# Mutating a minibinder against a DUF493 domain-containing protein

The target is a DUF493 domain-containing protein from Ignavibacteriota, and the sequence used here may be just one domain of it.

Target sequence: MIIGEGNKKPNIEYPCKWTFKVIGNDLEKMIAAMEEVSTGFDYEITSSNISKKGNYFSMNLIVLLNSDTERISIYNLLSERPCIKYIL

The site consists mostly of strands and loops. Target residues K21, I23, S48 to I50, F57, S58, K85 and Y86 lie in strands, a loop runs from S51 to Y56, and L88 ends the chain.

The binder is a 66-residue minibinder that meets this surface with helices 1 and 3.

Starting design: SQEALEKAIMPKIKAKFFYLVAQGKSVEEVKKEMKKEIGSYAVYSDVFNEDFQDFIINVFFDMLNQ

Every structure and binding outcome described here comes from computation, with no experimental measurement behind it. Each step mutates the best design so far and is judged against it.

## Step 1: M10L/F55Y

Q: Binder M10, in helix 1, rests on target Y86. Binder F55, in helix 3, nestles among target I23, N49, I50, S51, Y56, F57 and S58. What would you expect M10L/F55Y to do to binding strength, if anything?

A: Probably weaken it greatly. The variant cannot be placed on the target with confidence. Tyrosine's hydroxyl may crowd the site, or branched leucine may fit less well than flexible methionine. The starting design stays.

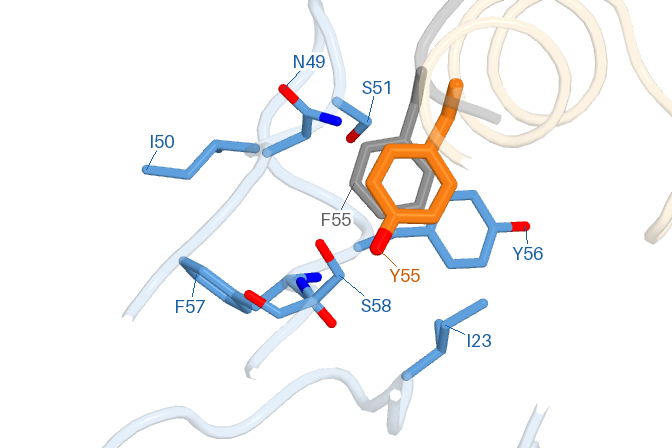
F55Y is shown with the old side chain in gray, the new one in orange, and target I23, N49, I50, S51 and Y56 to S58 in blue. Each close-up shows one of several predicted models, with close polar atoms joined by dashes; the text goes by what most predictions agree on, which may be fewer bonds.

## Step 2: K14N/F55T

Q: Binder K14, in helix 1, leans on target L88, while binder F55 lies against target I23 and much of the stretch from N49 to S58. Could K14N/F55T cost the binder some of its grip?

A: Yes, the predicted grip loosens. The binder shifts, and its N14 hydrogen-bonds to target Y86 and the I87 backbone. Binder T55 reaches only target I23, suggesting that threonine is too small to replace the ring, though either mutation could contribute.

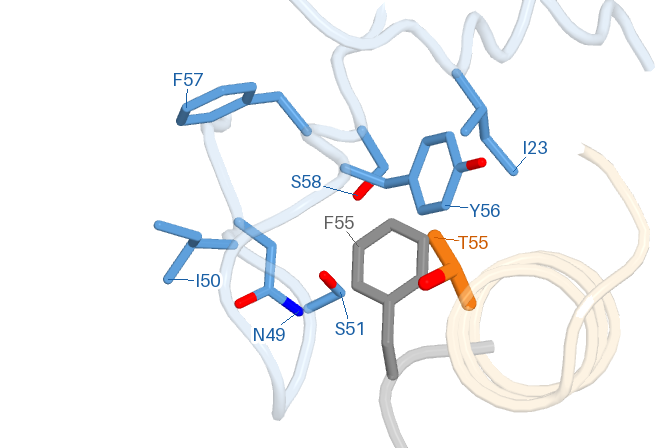
F55T is shown among target I23, N49, I50, S51 and Y56 to S58.

## Step 3: E6R/F60W

Q: Binder E6, in helix 1, grazes target Y86, and binder F60, in helix 3, sits against target L88. With E6R/F60W, would the complex be more or less stable?

A: Much less stable, by prediction. Binder R6 settles against target Y86 as binder K7 loses that contact, and W60 only brushes target L88. Tryptophan may be too bulky here, but its effect cannot be separated from the charge reversal.

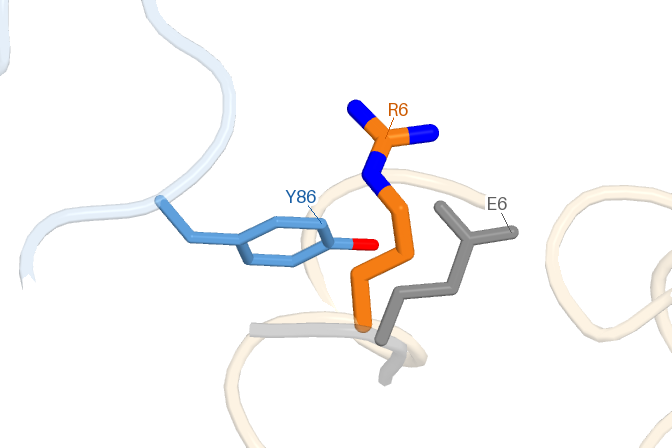
E6R is shown beside target Y86.

## Step 4: V47L/F52T/N58H

Q: Binder V47, in a loop, skims target Y56 and Y86, which binder F52 contacts more fully from helix 3. Further along that helix, N58 just reaches target N49. What would you expect V47L/F52T/N58H to do to binding?

A: Probably weaken it. In a shifted pose, the binder's L47 backbone hydrogen-bonds to target Y56, and binder H58 to target N49. However, binder T52 lacks the contact with target Y86, and binder D51 loses its bond to target S51. New hydrogen bonds apparently need not repay what is lost.

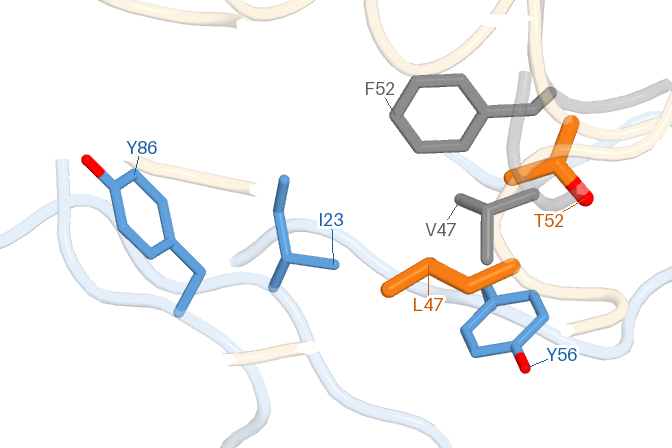
F52T and V47L are shown with target I23, Y56 and Y86.

## Step 5: A15E

Q: Binder A15, in helix 1, has no lasting contact with the target. Could A15E cost the binder some grip?

A: No, the predicted grip stays about as before. Glutamate makes no lasting contact either, so its charge probably has little to act on. The starting design remains the best so far.

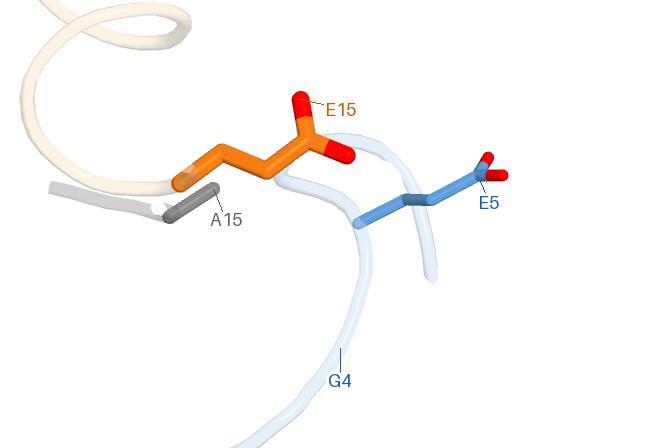
A15E is shown with target G4 and E5.

## Step 6: P11T

Q: Binder P11 also sits in helix 1 without consistently touching the target. If P11T goes in, would the complex be more or less stable?

A: More stable, as modelled, and P11T is carried forward. Threonine makes no consistent contact, so the interface does not explain the gain. Proline lacks the backbone NH used in helical hydrogen bonds, and replacing it may steady the helix bearing binder K7, M10 and K14.

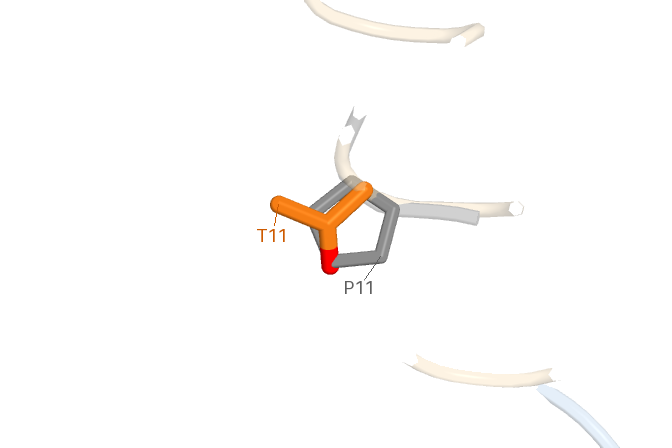
P11T is shown with no target residue near enough to draw.

## Step 7: K14N/F60P/M63E

Q: Binder K14, F60 and M63 all touch target L88, and M63, in helix 3, also meets target K21. How would you expect K14N/F60P/M63E to affect binding strength?

A: Probably reduce it sharply. The pose moves, and binder N14 again bonds to target Y86 and the I87 backbone. Binder P60 still touches target L88, but E63 has no steady partner. Proline may distort helix 3, and glutamate probably replaces methionine's nonpolar packing poorly. None of these mutations is kept.

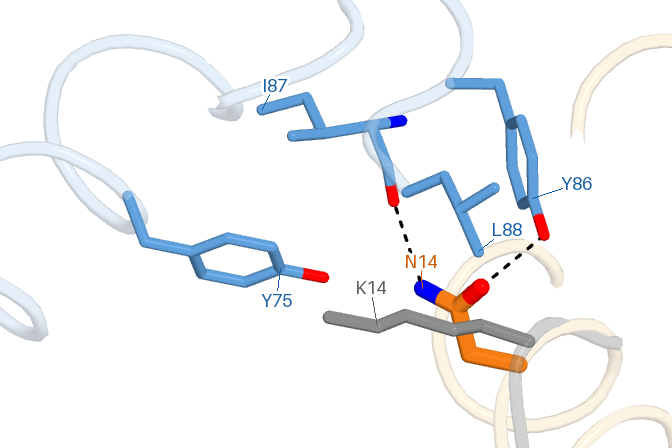
K14N is shown near target Y75, Y86, I87 and L88, with the old binder laid onto the new pose.

## Step 8: I38V/F60L

Q: Binder I38, in helix 2, has no regular target contact, while binder F60 rests on target L88. Could I38V/F60L loosen the binder's hold?

A: No, the predicted hold tightens, and both mutations join P11T. Binder V38 stays off the interface and L60 only grazes target L88, so the contacts offer no clear reason. One or both smaller side chains may help the helices fit together.

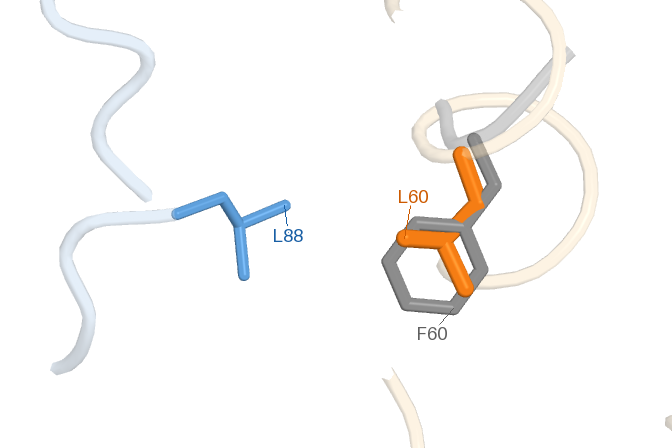
F60L is shown beside target L88.

## Step 9: N49Q/F52M/Q66T

Q: The binder's own N49, in a loop, hydrogen-bonds to target Y56. Binder F52 contacts target Y56 and Y86, and the binder's terminal Q66 skims target T19, K21 and N60. Would N49Q/F52M/Q66T make the complex more or less stable?

A: More stable, by computation, and all three are carried forward. Binder Q49 and T66 make no steady contact, while M52 lies against target Y56. Binder M10 now also reaches target L88, and binder D51 gains a hydrogen bond to target N55. The benefit may come from this resettling, though no single mutation can be credited.

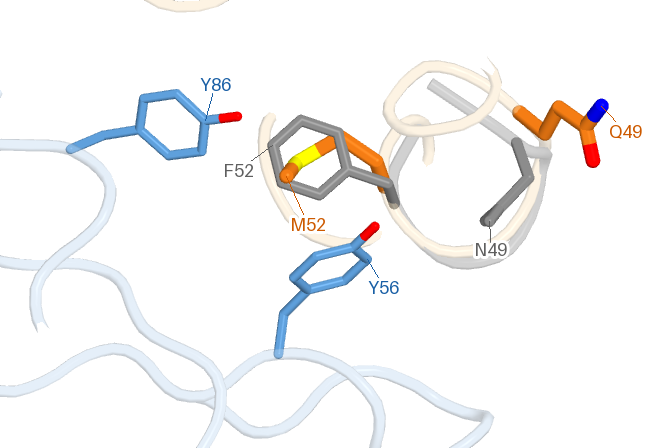
F52M and N49Q are shown with target Y56 and Y86.

## Step 10: K14R/D51N/N58S

Q: Binder D51, in helix 3, hydrogen-bonds to target S51, N55 and the backbone of K52 and K53, and lies against target K53 and Y56. Binder K14 touches target L88, and binder N58 grazes target N49. What do you expect K14R/D51N/N58S to do to binding?

A: Probably weaken it a great deal. Binder R14 and S58 keep their predecessors' contacts, but N51 merely rests on target K53, without the hydrogen bonds. The loop's donors may need a charged carboxylate, although this step does not isolate D51N.

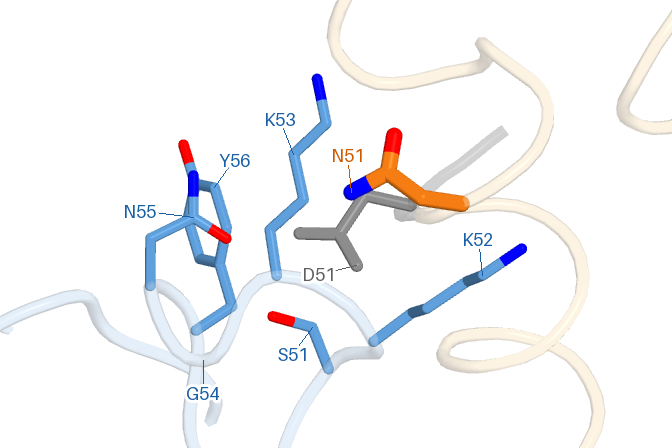
D51N is shown against the target loop from S51 to Y56.

## Step 11: L60V

Q: Binder L60, in helix 3, makes only glancing contact with target L88. Could L60V cost any grip?

A: Yes, the modelled grip loosens greatly. Valine still grazes target L88. Further away, binder D51 trades its hydrogen bonds to target S51 and the K52 and K53 backbone for a salt bridge with K53. Valine is shorter and less suited to helices than leucine, so it may alter how helix 3 meets the loop.

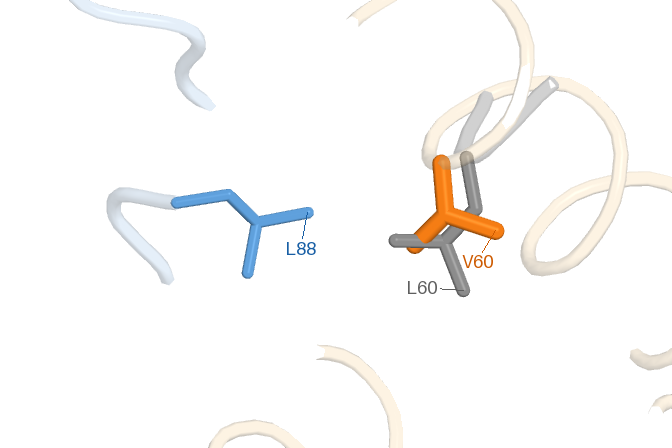
L60V is shown next to target L88.

## Step 12: E6K/M52I/D62E

Q: Binder E6 skims target Y86, binder M52 rests on target Y56, and binder D62, in helix 3, hydrogen-bonds to target S48 and N49. With E6K/M52I/D62E, would the complex be more or less stable?

A: Far less stable, as predicted. Binder K6 and I52 both contact target Y86, and binder E62 keeps the hydrogen bonds while adding a salt bridge to target K21. Yet the pose shifts, separating binder K7 from target Y86, binder D51 from the target K52 backbone, and binder V59 from target N49. That displacement may outweigh the gains.

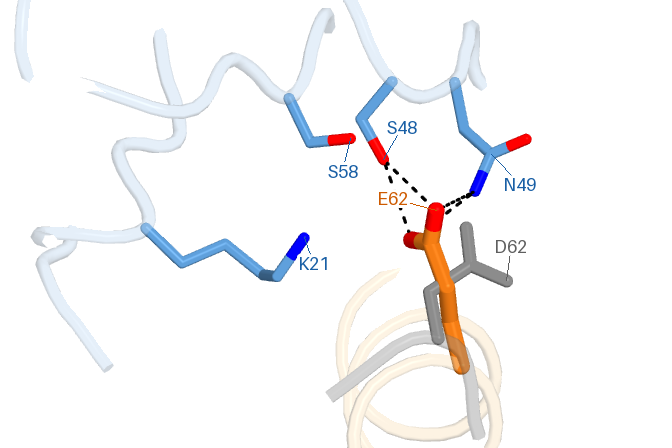
D62E is shown with target K21, S48, N49 and S58.

## Step 13: D51W

Q: Binder D51 hydrogen-bonds along the target loop at S51, K52, K53 and N55. What would you expect D51W to do to binding strength?

A: Probably lower it steeply. Tryptophan lies against target K53, N55 and Y56 but makes none of those bonds. A broad ring seems a poor substitute for polar pairing with this loop.

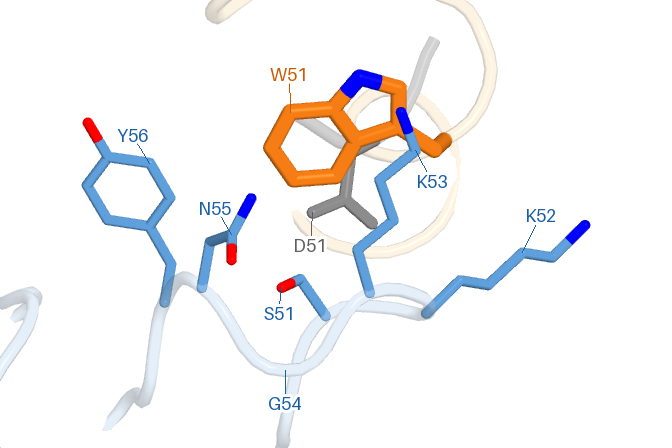
D51W is shown beside target residues S51 to Y56.

## Step 14: M10R

Q: From helix 1, binder M10 spans target Y86 and L88. Could M10R cost the binder some of its hold?

A: Yes, the predicted hold is much looser, and no reliable pose emerges. Arginine probably brings a charge that is costly to bury against this largely nonpolar patch.

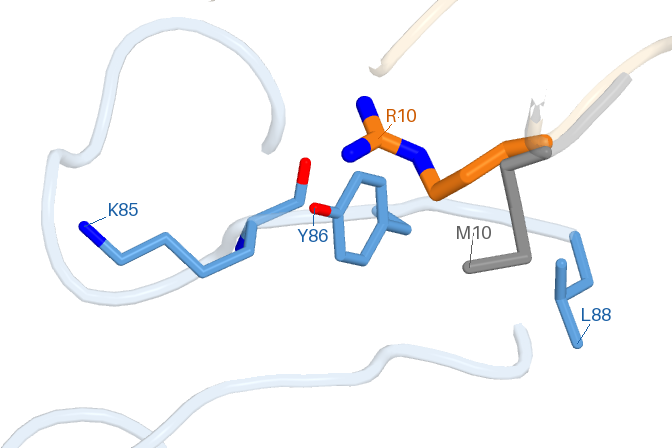
M10R is shown near target K85, Y86 and L88, with the variant laid onto the earlier design's pose.

## Step 15: D51V

Q: Besides bonding to the target loop, binder D51 rests against target K53 and Y56. If D51V goes in, would the complex be more or less stable?

A: Much less stable, in the model. Valine contacts only target Y56, and its side chain cannot hydrogen-bond. Small and large replacements fare alike, which points to the lost polar bonds more than to size.

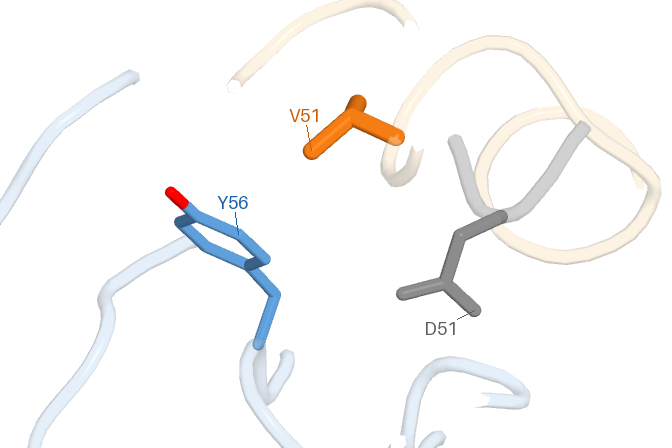
D51V is shown beside target Y56, with the old binder laid onto the new pose.

## Step 16: F55N

Q: The ring of binder F55 sits among target I23, N49 to S51 and Y56 to S58. How would you expect F55N to change binding, if at all?

A: Probably weaken it severely. The variant has no dependable placement on the target. Small, polar asparagine presumably cannot cover the surface that the ring buries.

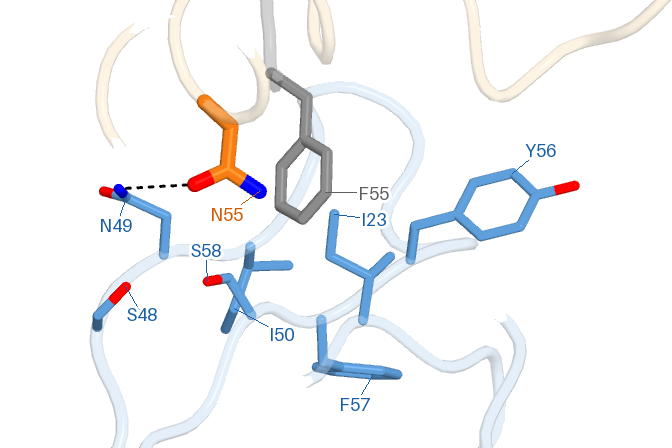
F55N is shown with target I23, S48 to I50 and Y56 to S58.

## Step 17: F55H

Q: Binder F55 meets that same patch around target I23 and F57, and histidine offers a different aromatic ring. Could F55H cost some grip?

A: Yes, the computed grip loosens greatly, again without a trustworthy pose. Histidine is smaller and more polar than phenylalanine, so aromatic character alone appears insufficient.

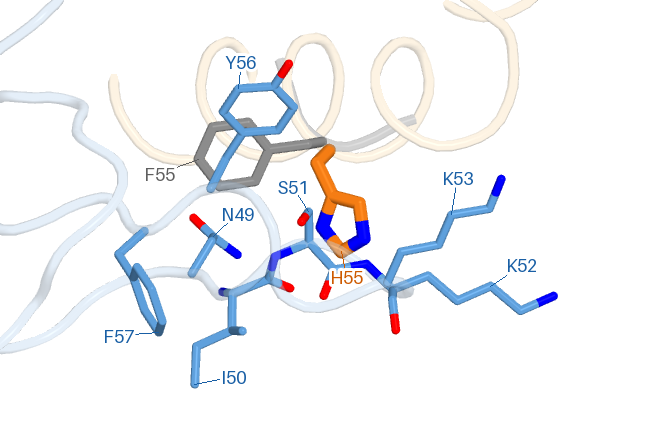
F55H is shown near target N49 to K53, Y56 and F57, with the variant laid onto the earlier design's pose.

## Step 18: K14R/F55L/N58D

Q: Binder K14 leans on target L88, binder F55 covers the patch around target I23, and binder N58 brushes target N49. Would K14R/F55L/N58D leave the complex more or less stable?

A: Far less stable, by prediction. Binder L55 keeps most of the ring's partners but misses target I50. Binder R14 only grazes target L88, binder D58 has no steady partner, and binder V59 leaves target N49 and S58. Leucine may fill the site less well than a flat ring, though the other mutations could share the blame.

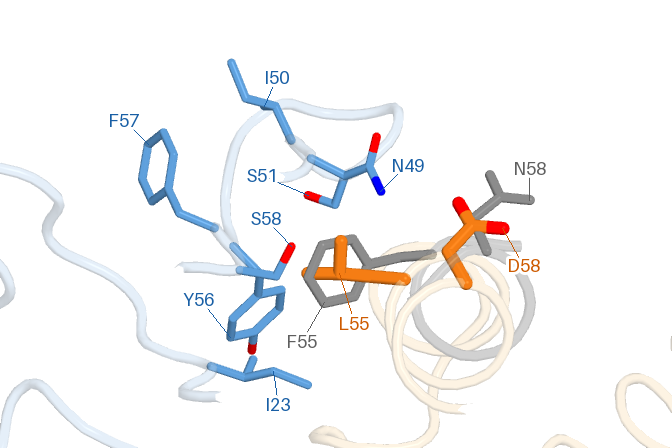
F55L and N58D are shown with target I23, N49 to S51 and Y56 to S58.

## Step 19: D62P

Q: Binder D62 hydrogen-bonds from helix 3 to target S48 and N49. What would you expect D62P to do to binding strength?

A: Probably weaken it greatly. No convincing pose is found. Proline's side chain cannot make those bonds, and it may also disrupt the helix.

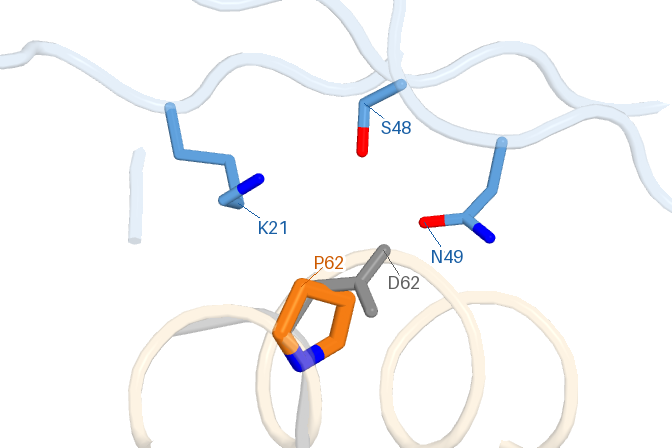
D62P is shown near target K21, S48 and N49, with the variant laid onto the earlier design's pose.

## The final design

The best design overall comes from step 9 and carries P11T/I38V/N49Q/F52M/F60L/Q66T. Its predicted binding is far better than the starting design's, and its interface is modelled with confidence.

Final sequence: SQEALEKAIMTKIKAKFFYLVAQGKSVEEVKKEMKKEVGSYAVYSDVFQEDMQDFIINVLFDMLNT

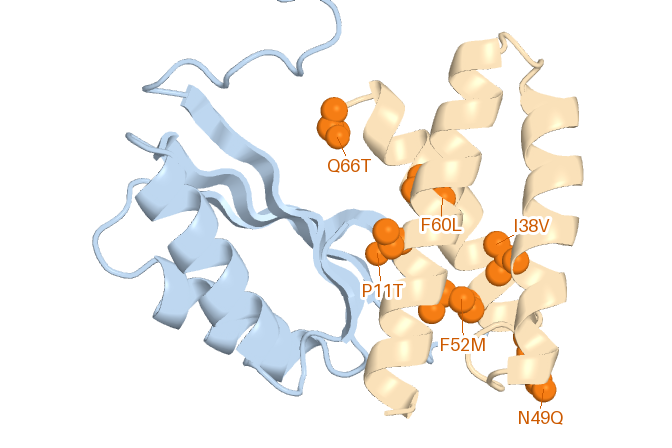
The final complex is shown with the target in pale blue, the binder in pale orange, and side chains that differ from the start as orange spheres.

## What this target wants from a binder

The predictions favor a helix 3 that presents a nonpolar ring between two aspartates. Binder F55 covers the patch around target I23 and F57, and every variant replacing it fares worse. Binder D51 supplies a carboxylate to the target loop from S51 to N55, where amide and nonpolar replacements lose the hydrogen bonds. Binder D62 bonds to target S48 and N49.

Around these, the models favor nonpolar packing: binder M10 on target Y86 and L88, binder M52 on target Y56, binder I56 on target L88, binder V59 on target K21, N49 and S58, and binder M63 on target K21 and L88. The long side chains of binder K7 and K14 rest on target Y86 and L88, respectively.

Positions with little target contact also matter in the predictions, which prefer threonine to proline at binder position 11 and leucine to valine at 60. They argue against arginine at 10, proline in the contacting helices, and mutations that gain new contacts while pulling binder D51 out of its hydrogen bonds with the target loop.